How do you grip a loop that mixes greasy rings with charged side chains? That is the problem posed by this site on a bacterial AMMECR1 domain-containing protein. Its phenylalanines and prolines call for nonpolar cover, while the arginines, aspartates and backbone groups around them need polar partners or water.

The target: MIEAEDQRRLLALARRALEARGRRHPPPEPARGGALDTPSNAFVTIHNQGELRGCLGRLDTEAPLGDTIAQLAASVSDSDPRFFPVSLRELARIDIEISVLTPEREIQSIEEIELGRHGVIVERGVSKGLLLPQVATEQRWDRHAFVSHACLKAWLPHDAWRHGARLFVFEAQVFGEIAFAGKTTPAASS

The starting design, an 85-residue helical minibinder: MSIAEILKEVFKIFPDEDEEFQKMVTKGMEQLKEYIEDREEDDEEDEEVDEEELKRYLKRFLRFLIKNFPGKAPEKVAELLKELQ

Here is the predicted structure of the unmutated complex.
């Protein structure tokens, strides 16, 4: 769990990186200490007055979280192919949201999955699929459906979890510039 | 063909065939318009560099449309993509 002070530091860093990119200024100095030094899977999402404006993520990285967030925040304004670049005037209307994934933990049974709390990863050989915790809640899936769809996302048979696939769970900690608790826009696929 | 002319042609691409396609094109055009307006308020230096940048973003957007909306007038979108080369 990332402590509130490190959450504030990550959000401030992301804002500086986003603003620097939009103004074509040099990127901010790297931020260090606490959770910012630890590699983590992460996503940066921006909204314009409640509407999704961009979302980028980095998975399976060795870079410190601070570096990952700064890079994602700078890139999210102009590297999401669904959208055109965020204009300078638009920056004042942009809100930043960060999602940090906990390290995955291998499980032996889908019964260990807590819907709404856990995201899932299904892995067999080089095939890997990931679904965020909120997906199960939004789709109103039970555990079986949730894992089956993760298999499909990994390009595996829907029942691969019964046939040699490894299962993992993780949690997502979401925090943003607006006290807009509990509501997240779906993470961008990578 | 100028960027403005290409934008007008993109706007004409079959807005009534798919509601999701129409939303994407409309939203993209609004975002691009605002981006251009910001530049017009700045010095002329930005226009020279930004025109090639605008071409790159437009090409990326057109490629995204072709990939994600197959069967939605891909010939016209591909033709516009060639004009940007």
């Amino acid at each position: 769990m990332i402590e509130a002070e490190d959450q504030r530091r990550l959000l401030a860093l992301a804002r500086r990186a986003l603003e620097a990119r939009g103004r074509r200024h040099p990127p901010p100095e790297p931020a260090r200490g606490g959770a910012l030094d630890t590699p983590s899977n992460a996503f940066v999402t921006i909204h314009n007055q409640g509407e999704l404006r961009g979302c980028l993520g980095r998975l399976d990285t060795e870079a410190p979280l601070g570096d990952t967030i700064a890079q994602l925040a700078a890139s999210v304004s102009d590297s999401d192919p669904r959208f055109f670049p965020v204009s300078l005037r638009e920056l004042a209307r942009i809100d930043i949201e960060i999602s940090v994934l906990t390290p995955e933990r291998e499980i032996q049974s889908i019964e260990e999955i807590e819907l709404g709390r856990h995201g899932v990863i299904v892995e067999r050989g080089v095939s890997k699929g990931l679904l965020l915790p909120q997906v199960a809640t939004e789709q109103r899936w039970d555990r079986h459906a949730f894992v089956s769809h993760a298999c499909l996302k990994a390009w595996l048979p829907h029942d691969a979890w019964r046939h040699g696939a490894r299962l993992f769970v993780f949690e997502a900690q979401v925090f943003g510039e607006i006290a807009f608790a509990g509501k997240t826009t779906p993470a961008a696929s990578s | 063909m100028s960027i403005a002319e290409i934008l007008k042609e993109v706007f004409k691409i079959f807005p009534d065939e798919d509601e999701e396609f129409q939303k994407m094109v409309t939203k993209g055009m609004e975002q691009l318009k605002e981006y251009i307006e910001d530049r017009e308020e700045d010095d002329e230096e930005d226009e020279e560099v930004d025109e090639e940048e605008l071409k790159r973003y437009l090409k990326r957007f057109l490629r995204f449309l072709i990939k994600n909306f197959p069967g939605k007038a891909p010939e016209k979108v591909a033709e516009l993509l060639k004009e940007l080369q």

The binder lays helices 2 and 3 against the target loop running from D78 to S87. Each round edits the current lead and is judged against it. All structures and binding outcomes here are computed predictions, not measurements.

Round 1: what does F14V, in a binder loop, do?

Result: computed binding goes up, and this becomes the current lead. Neither side chain steadily touches the target, but binder L58 now packs against target F84. The smaller valine may act indirectly, by letting the helices settle differently.

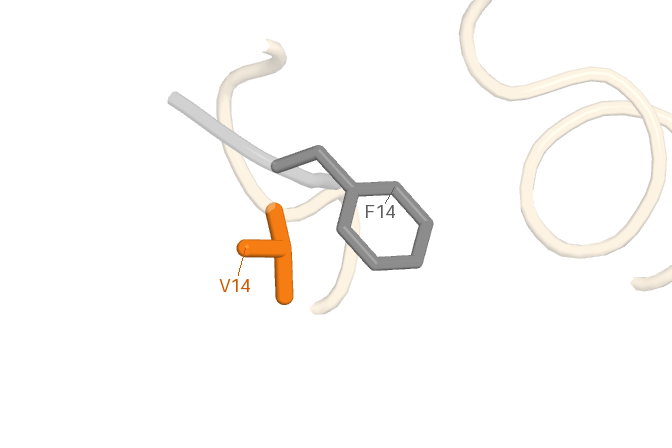
F14V, with no target residue near enough to draw; close-ups show old side chains in gray, new ones in orange and target residues in blue. Each close-up shows one of several predicted models, with close polar atoms joined by dashes; only those that persist from model to model count as bonds in the text.

Round 2: how does Y57H/R60Q, in helix 3, fare?

Result: computed binding falls sharply. Binder Y57 had rested on target D78, F84 and P85, while R60 hydrogen-bonded to the backbone of target D78 and F83 and lay against S79 and P81. The shorter replacements leave no reliable bound pose, and this round cannot divide the blame.

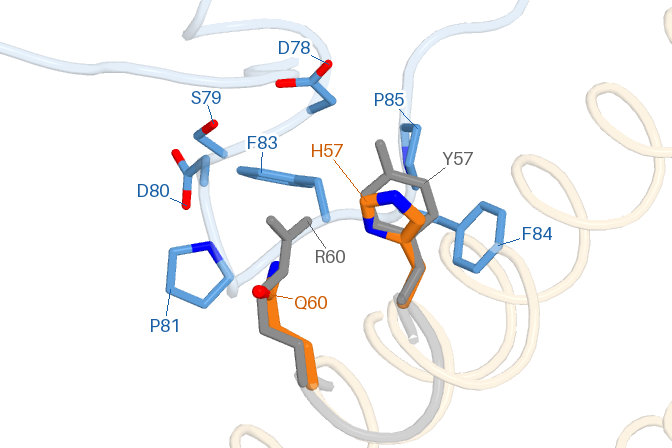
Y57H and R60Q beside target D78 to P81 and F83 to P85.

Round 3: what about Y57H paired with a helix 1 edit, as L7M/Y57H?

Result: the pair is predicted to be strongly deleterious, again without a trustworthy pose. Binder L7 has no steady target contact in the lead, so suspicion falls on histidine, which offers target F84 and P85 a smaller, more polar ring.

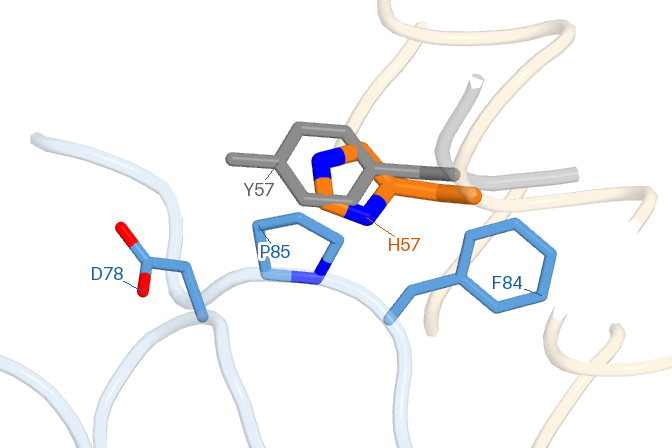
Y57H with target D78, F84 and P85.

Round 4: does adding a loop edit, for L7M/D42E/Y57H, change the picture?

Result: computed binding is again far below the lead's. Binder D42 only grazed target L88, and lengthening it does not restore a credible pose. Y57H is the common thread in these losses, though never on its own.

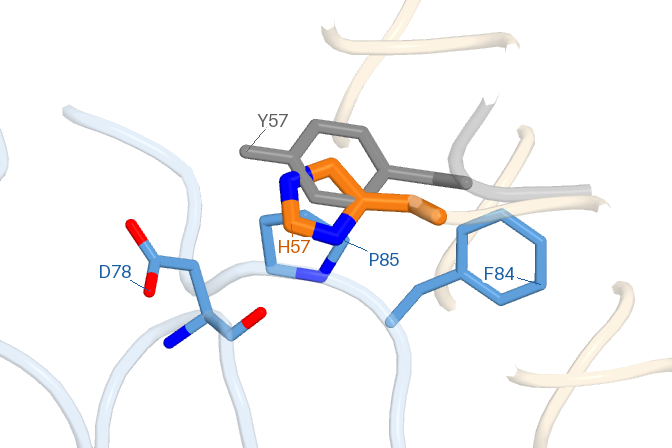
Y57H near target D78, F84 and P85.

Round 5: what happens with G28L, in helix 2?

Result: this single edit is predicted to be highly deleterious, and the binder finds no convincing placement. Binder G28 just brushes target F84. Having no side chain, glycine probably leaves room for that ring, which leucine would crowd.

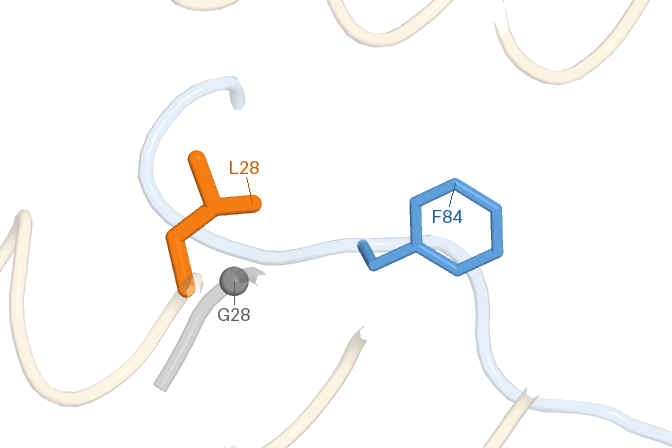
G28L next to target F84.

Round 6: what about E45R/E47D/E53D, in helix 3 and the loop before it?

Result: computed binding goes down. Binder position 45 loses its packing on target L88, and the shorter D47 gives up a salt bridge to target R24, although D53 keeps its own. Binder D38 also stops packing on target R89. Acidic side chains with enough reach plausibly suit this arginine-rich edge.

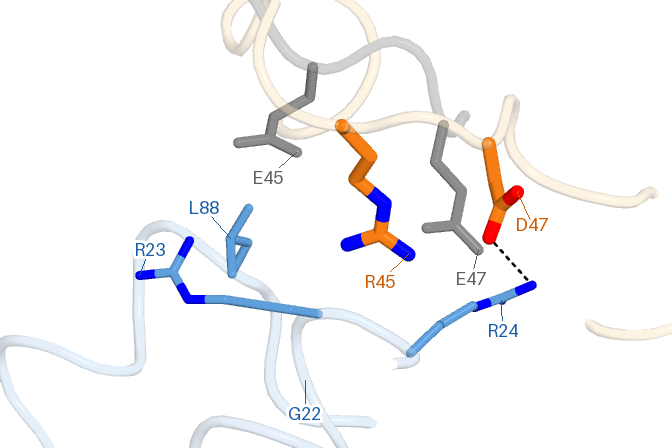
E45R and E47D with target G22, R23, R24 and L88.

Round 7: how does F21M/L58A, in helices 2 and 3, do?

Result: the pair is predicted to be beneficial and joins F14V in the current lead. Binder position 21 has no steady target contact either way, and A58 largely withdraws from target F84, as does Q31's packing. Meanwhile, binder L7 reaches F84 and K67 meets target W155. The gain may come from repacking, with neither edit separable from the other.

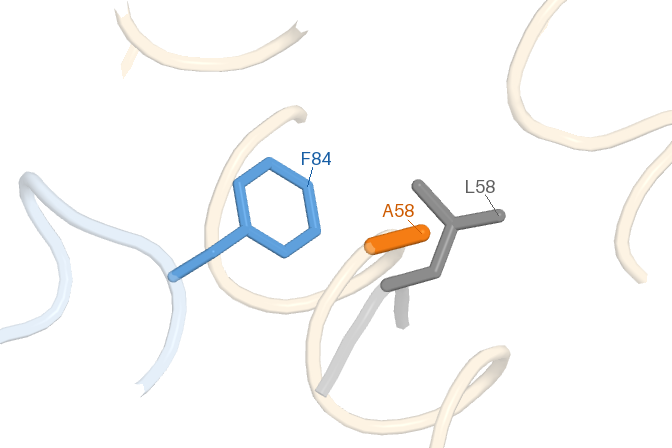
L58A beside target F84.

Round 8: what comes of L7Q/L32D/E45S, spanning helix 1, helix 2 and a loop?

Result: computed binding plunges, and no dependable pose remains. Binder L7 and L32 both packed on target F84, whereas E45 merely skimmed target R23 and R24. Placing an amide and a charge against a hydrophobic ring is the likely cost.

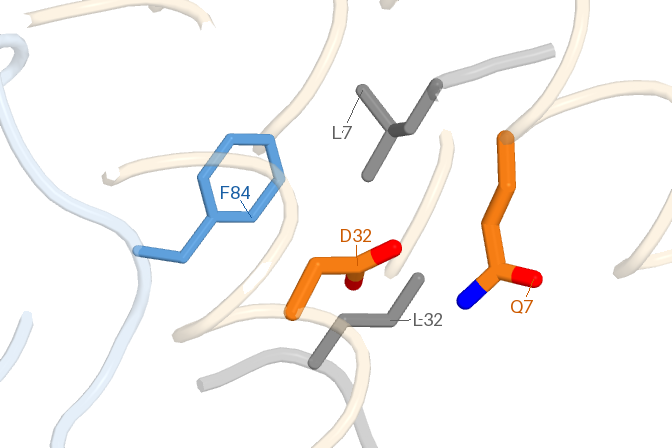
L7Q and L32D around target F84.

Round 9: and M24F/E37R/D38E, all in helix 2?

Result: the combination is predicted to be strongly deleterious. Binder F24 hardly touches target R82, which methionine had packed against. E38 keeps hydrogen bonds to the backbone of target L88 and R89, but loses aspartate's hydrogen bond to S87 and salt bridge to R89. Position 37 stays marginal to R89. Binder L7, Q31 and F61 also shed packing, suggesting a broadly disturbed fit.

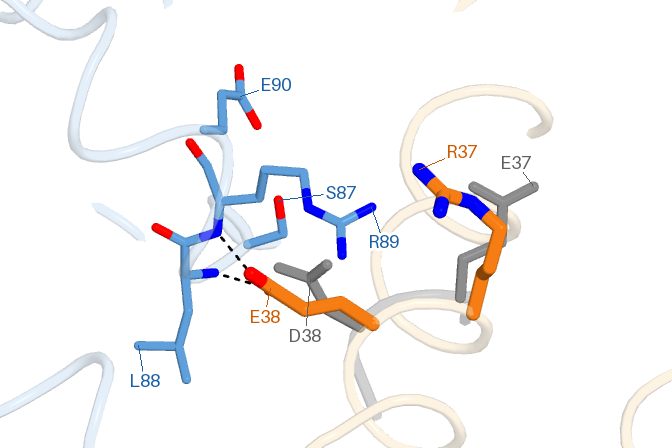
E37R and D38E with target S87, L88, R89 and E90.

Round 10: what do the arginines of M24R/K67R bring to helices 2 and 3?

Result: computed binding drops steeply, with no reliable pose. Binder M24 lay against target R82, and K67 against target W155. K67R preserves its charge, but M24R puts a new positive charge beside R82, making repulsion a reasonable guess.

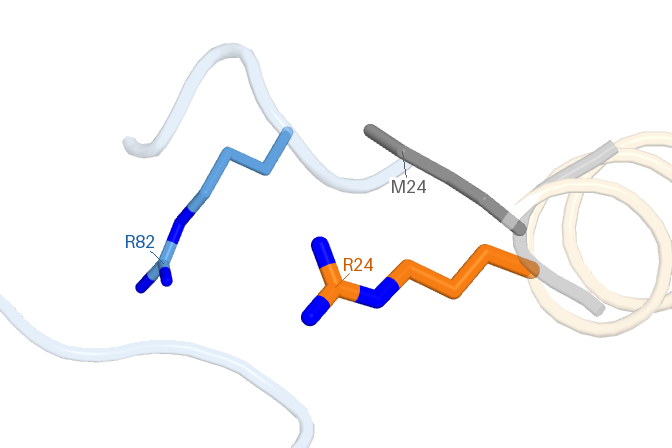
M24R beside target R82.

Round 11: how does K27R/L32K, in helix 2, fare?

Result: a large fall in computed binding. Binder position 27 trades a glancing contact with target E51 for packing on F83. K32 still touches target F84, but binder F61 loses both R82 and F84. As with aspartate, a charge at position 32 seems ill suited to this nonpolar cluster.

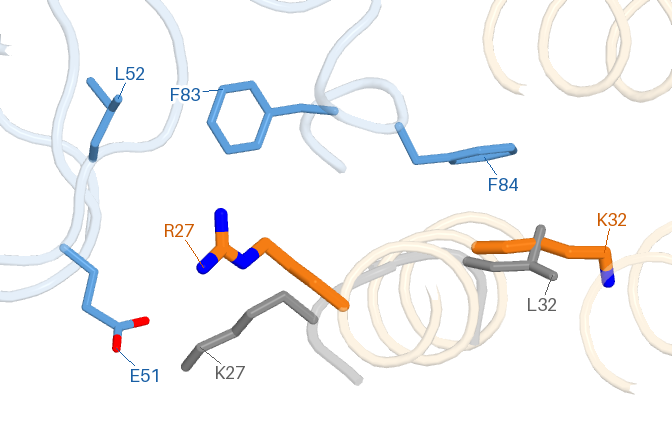
K27R and L32K with target E51, L52, F83 and F84.

Round 12: what about L7M/K27N/K67R, one edit in each of helices 1 to 3?

Result: computed binding goes up, and all three edits enter the current lead. Binder M7 keeps the packing on target F84, R67 keeps W155, and N27 has no steady target contact. These contacts do not explain the gain. They do show that L7M and K67R can be accommodated, pointing to their partners as the earlier trouble.

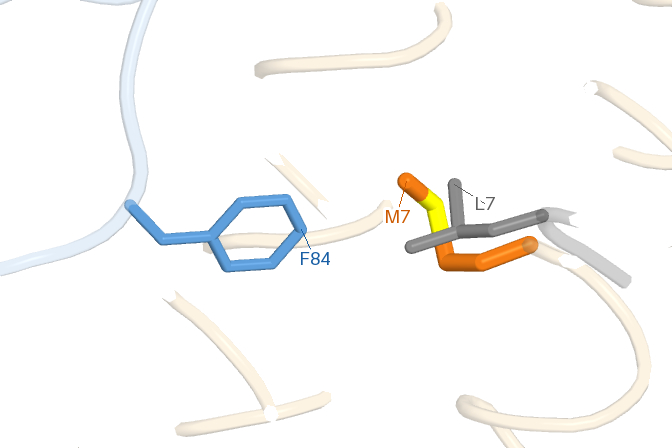
L7M against target F84.

Round 13: what does E44D/R60Q, in a loop and helix 3, do?

Result: the pair is predicted to be deleterious. Binder position 44 has no steady target contact before or after. In this lead, R60 hydrogen-bonds to the backbone of target D78, D80 and F83 and packs on S79 and P81; glutamine retains only the P81 packing.

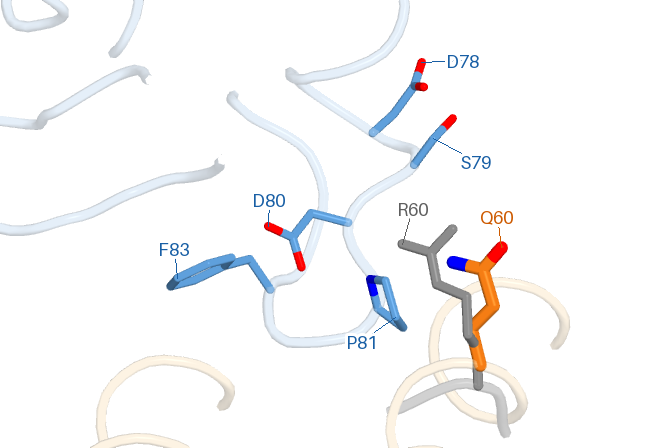
R60Q with target D78 to P81 and F83.

Round 14: and R60Q alone?

Result: computed binding goes down here too. The same contacts disappear, so this edit is costly by itself. Arginine's long reach and guanidinium group probably let it address backbone carbonyls that glutamine cannot.

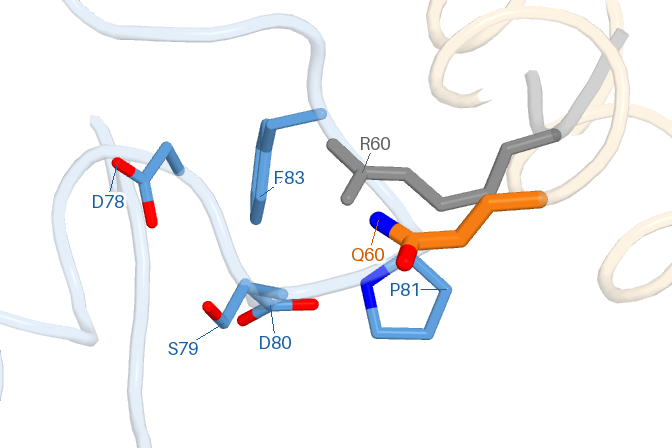
R60Q alongside target D78, S79, D80, P81 and F83.

Round 15: what follows from G28A/R60M/F64Y, across helices 2 and 3?

Result: this set is predicted to be deleterious. Binder A28 packs on target F84, and Y64 keeps phenylalanine's contacts with P81 and R82. M60 still covers target S79 and P81 but makes none of the backbone hydrogen bonds. That loss is the likeliest cause, though the other edits may contribute.

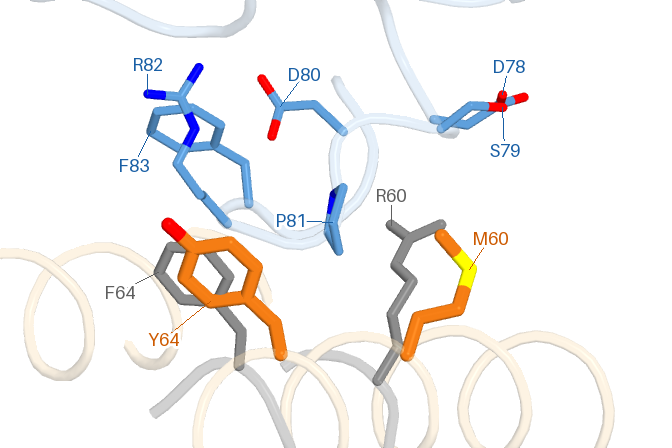
R60M and F64Y with target D78 through F83.

Round 16: how does Y57H/A78K, in helices 3 and 4, turn out?

Result: computed binding declines, although this time a pose survives. Binder H57 still contacts target D78, F84 and P85, and binder position 78 makes no steady contact. However, binder R60 loses its hydrogen bonds to the backbone of target D80 and F83. Tyrosine may help hold its neighbor in place.

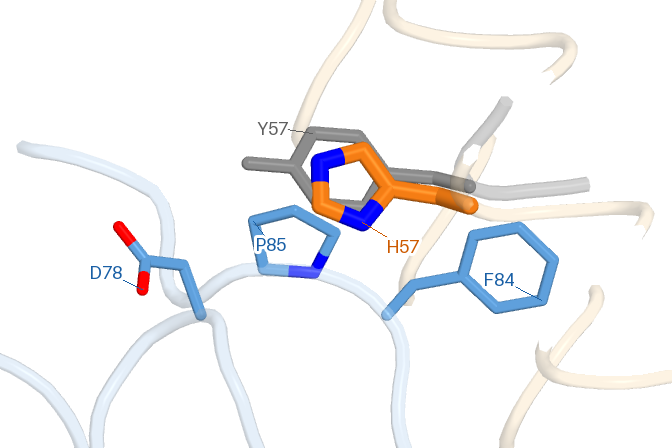
Y57H facing target D78, F84 and P85.

The best design is the lead from round 12, carrying L7M/F14V/F21M/K27N/L58A/K67R. Its interface is confidently modelled, and its computed binding is far above that of the start.

Its sequence: MSIAEIMKEVFKIVPDEDEEMQKMVTNGMEQLKEYIEDREEDDEEDEEVDEEELKRYAKRFLRFLIRNFPGKAPEKVAELLKELQ

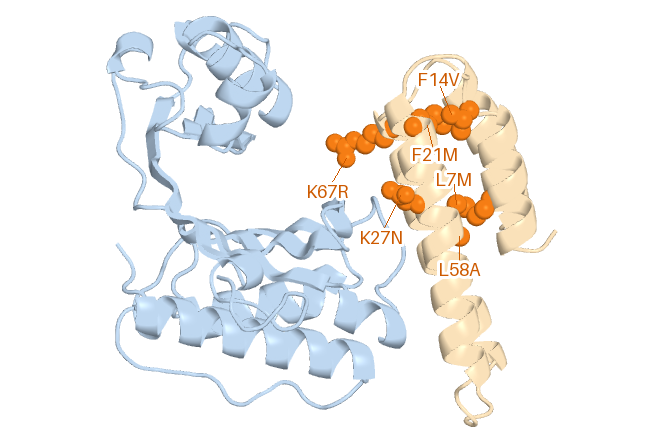
The final complex, with the target in pale blue, the binder in pale orange and side chains that differ from the start as orange spheres.

So what does this target want? The predictions favor a nonpolar cradle for target F84, built from binder M7, L32, Y57 and F61, with glycine leaving space at position 28. They favor arginine at binder position 60 to hydrogen-bond the loop backbone, the strongest lesson among the polar contacts, with tyrosine nearby at 57. Binder M24 and F64 cover target R82, and a long basic side chain at 67 lies against W155.

Around the rim, the favored design uses binder Q31 to hydrogen-bond the backbone of target F84, and D38 to engage S87 and the backbone of L88 and R89. Salt bridges join binder E53 to target R24, binder E34 to target R93, and binder K23 to target E51.

The predictions argue against leucine at binder position 28 and glutamine at 60. Less directly, since these edits came in groups, they discourage charge at 32, arginine or phenylalanine at 24, histidine at 57, methionine at 60 and glutamate at 38. The computed gains came while the main anchors were preserved and the residues around and behind them changed.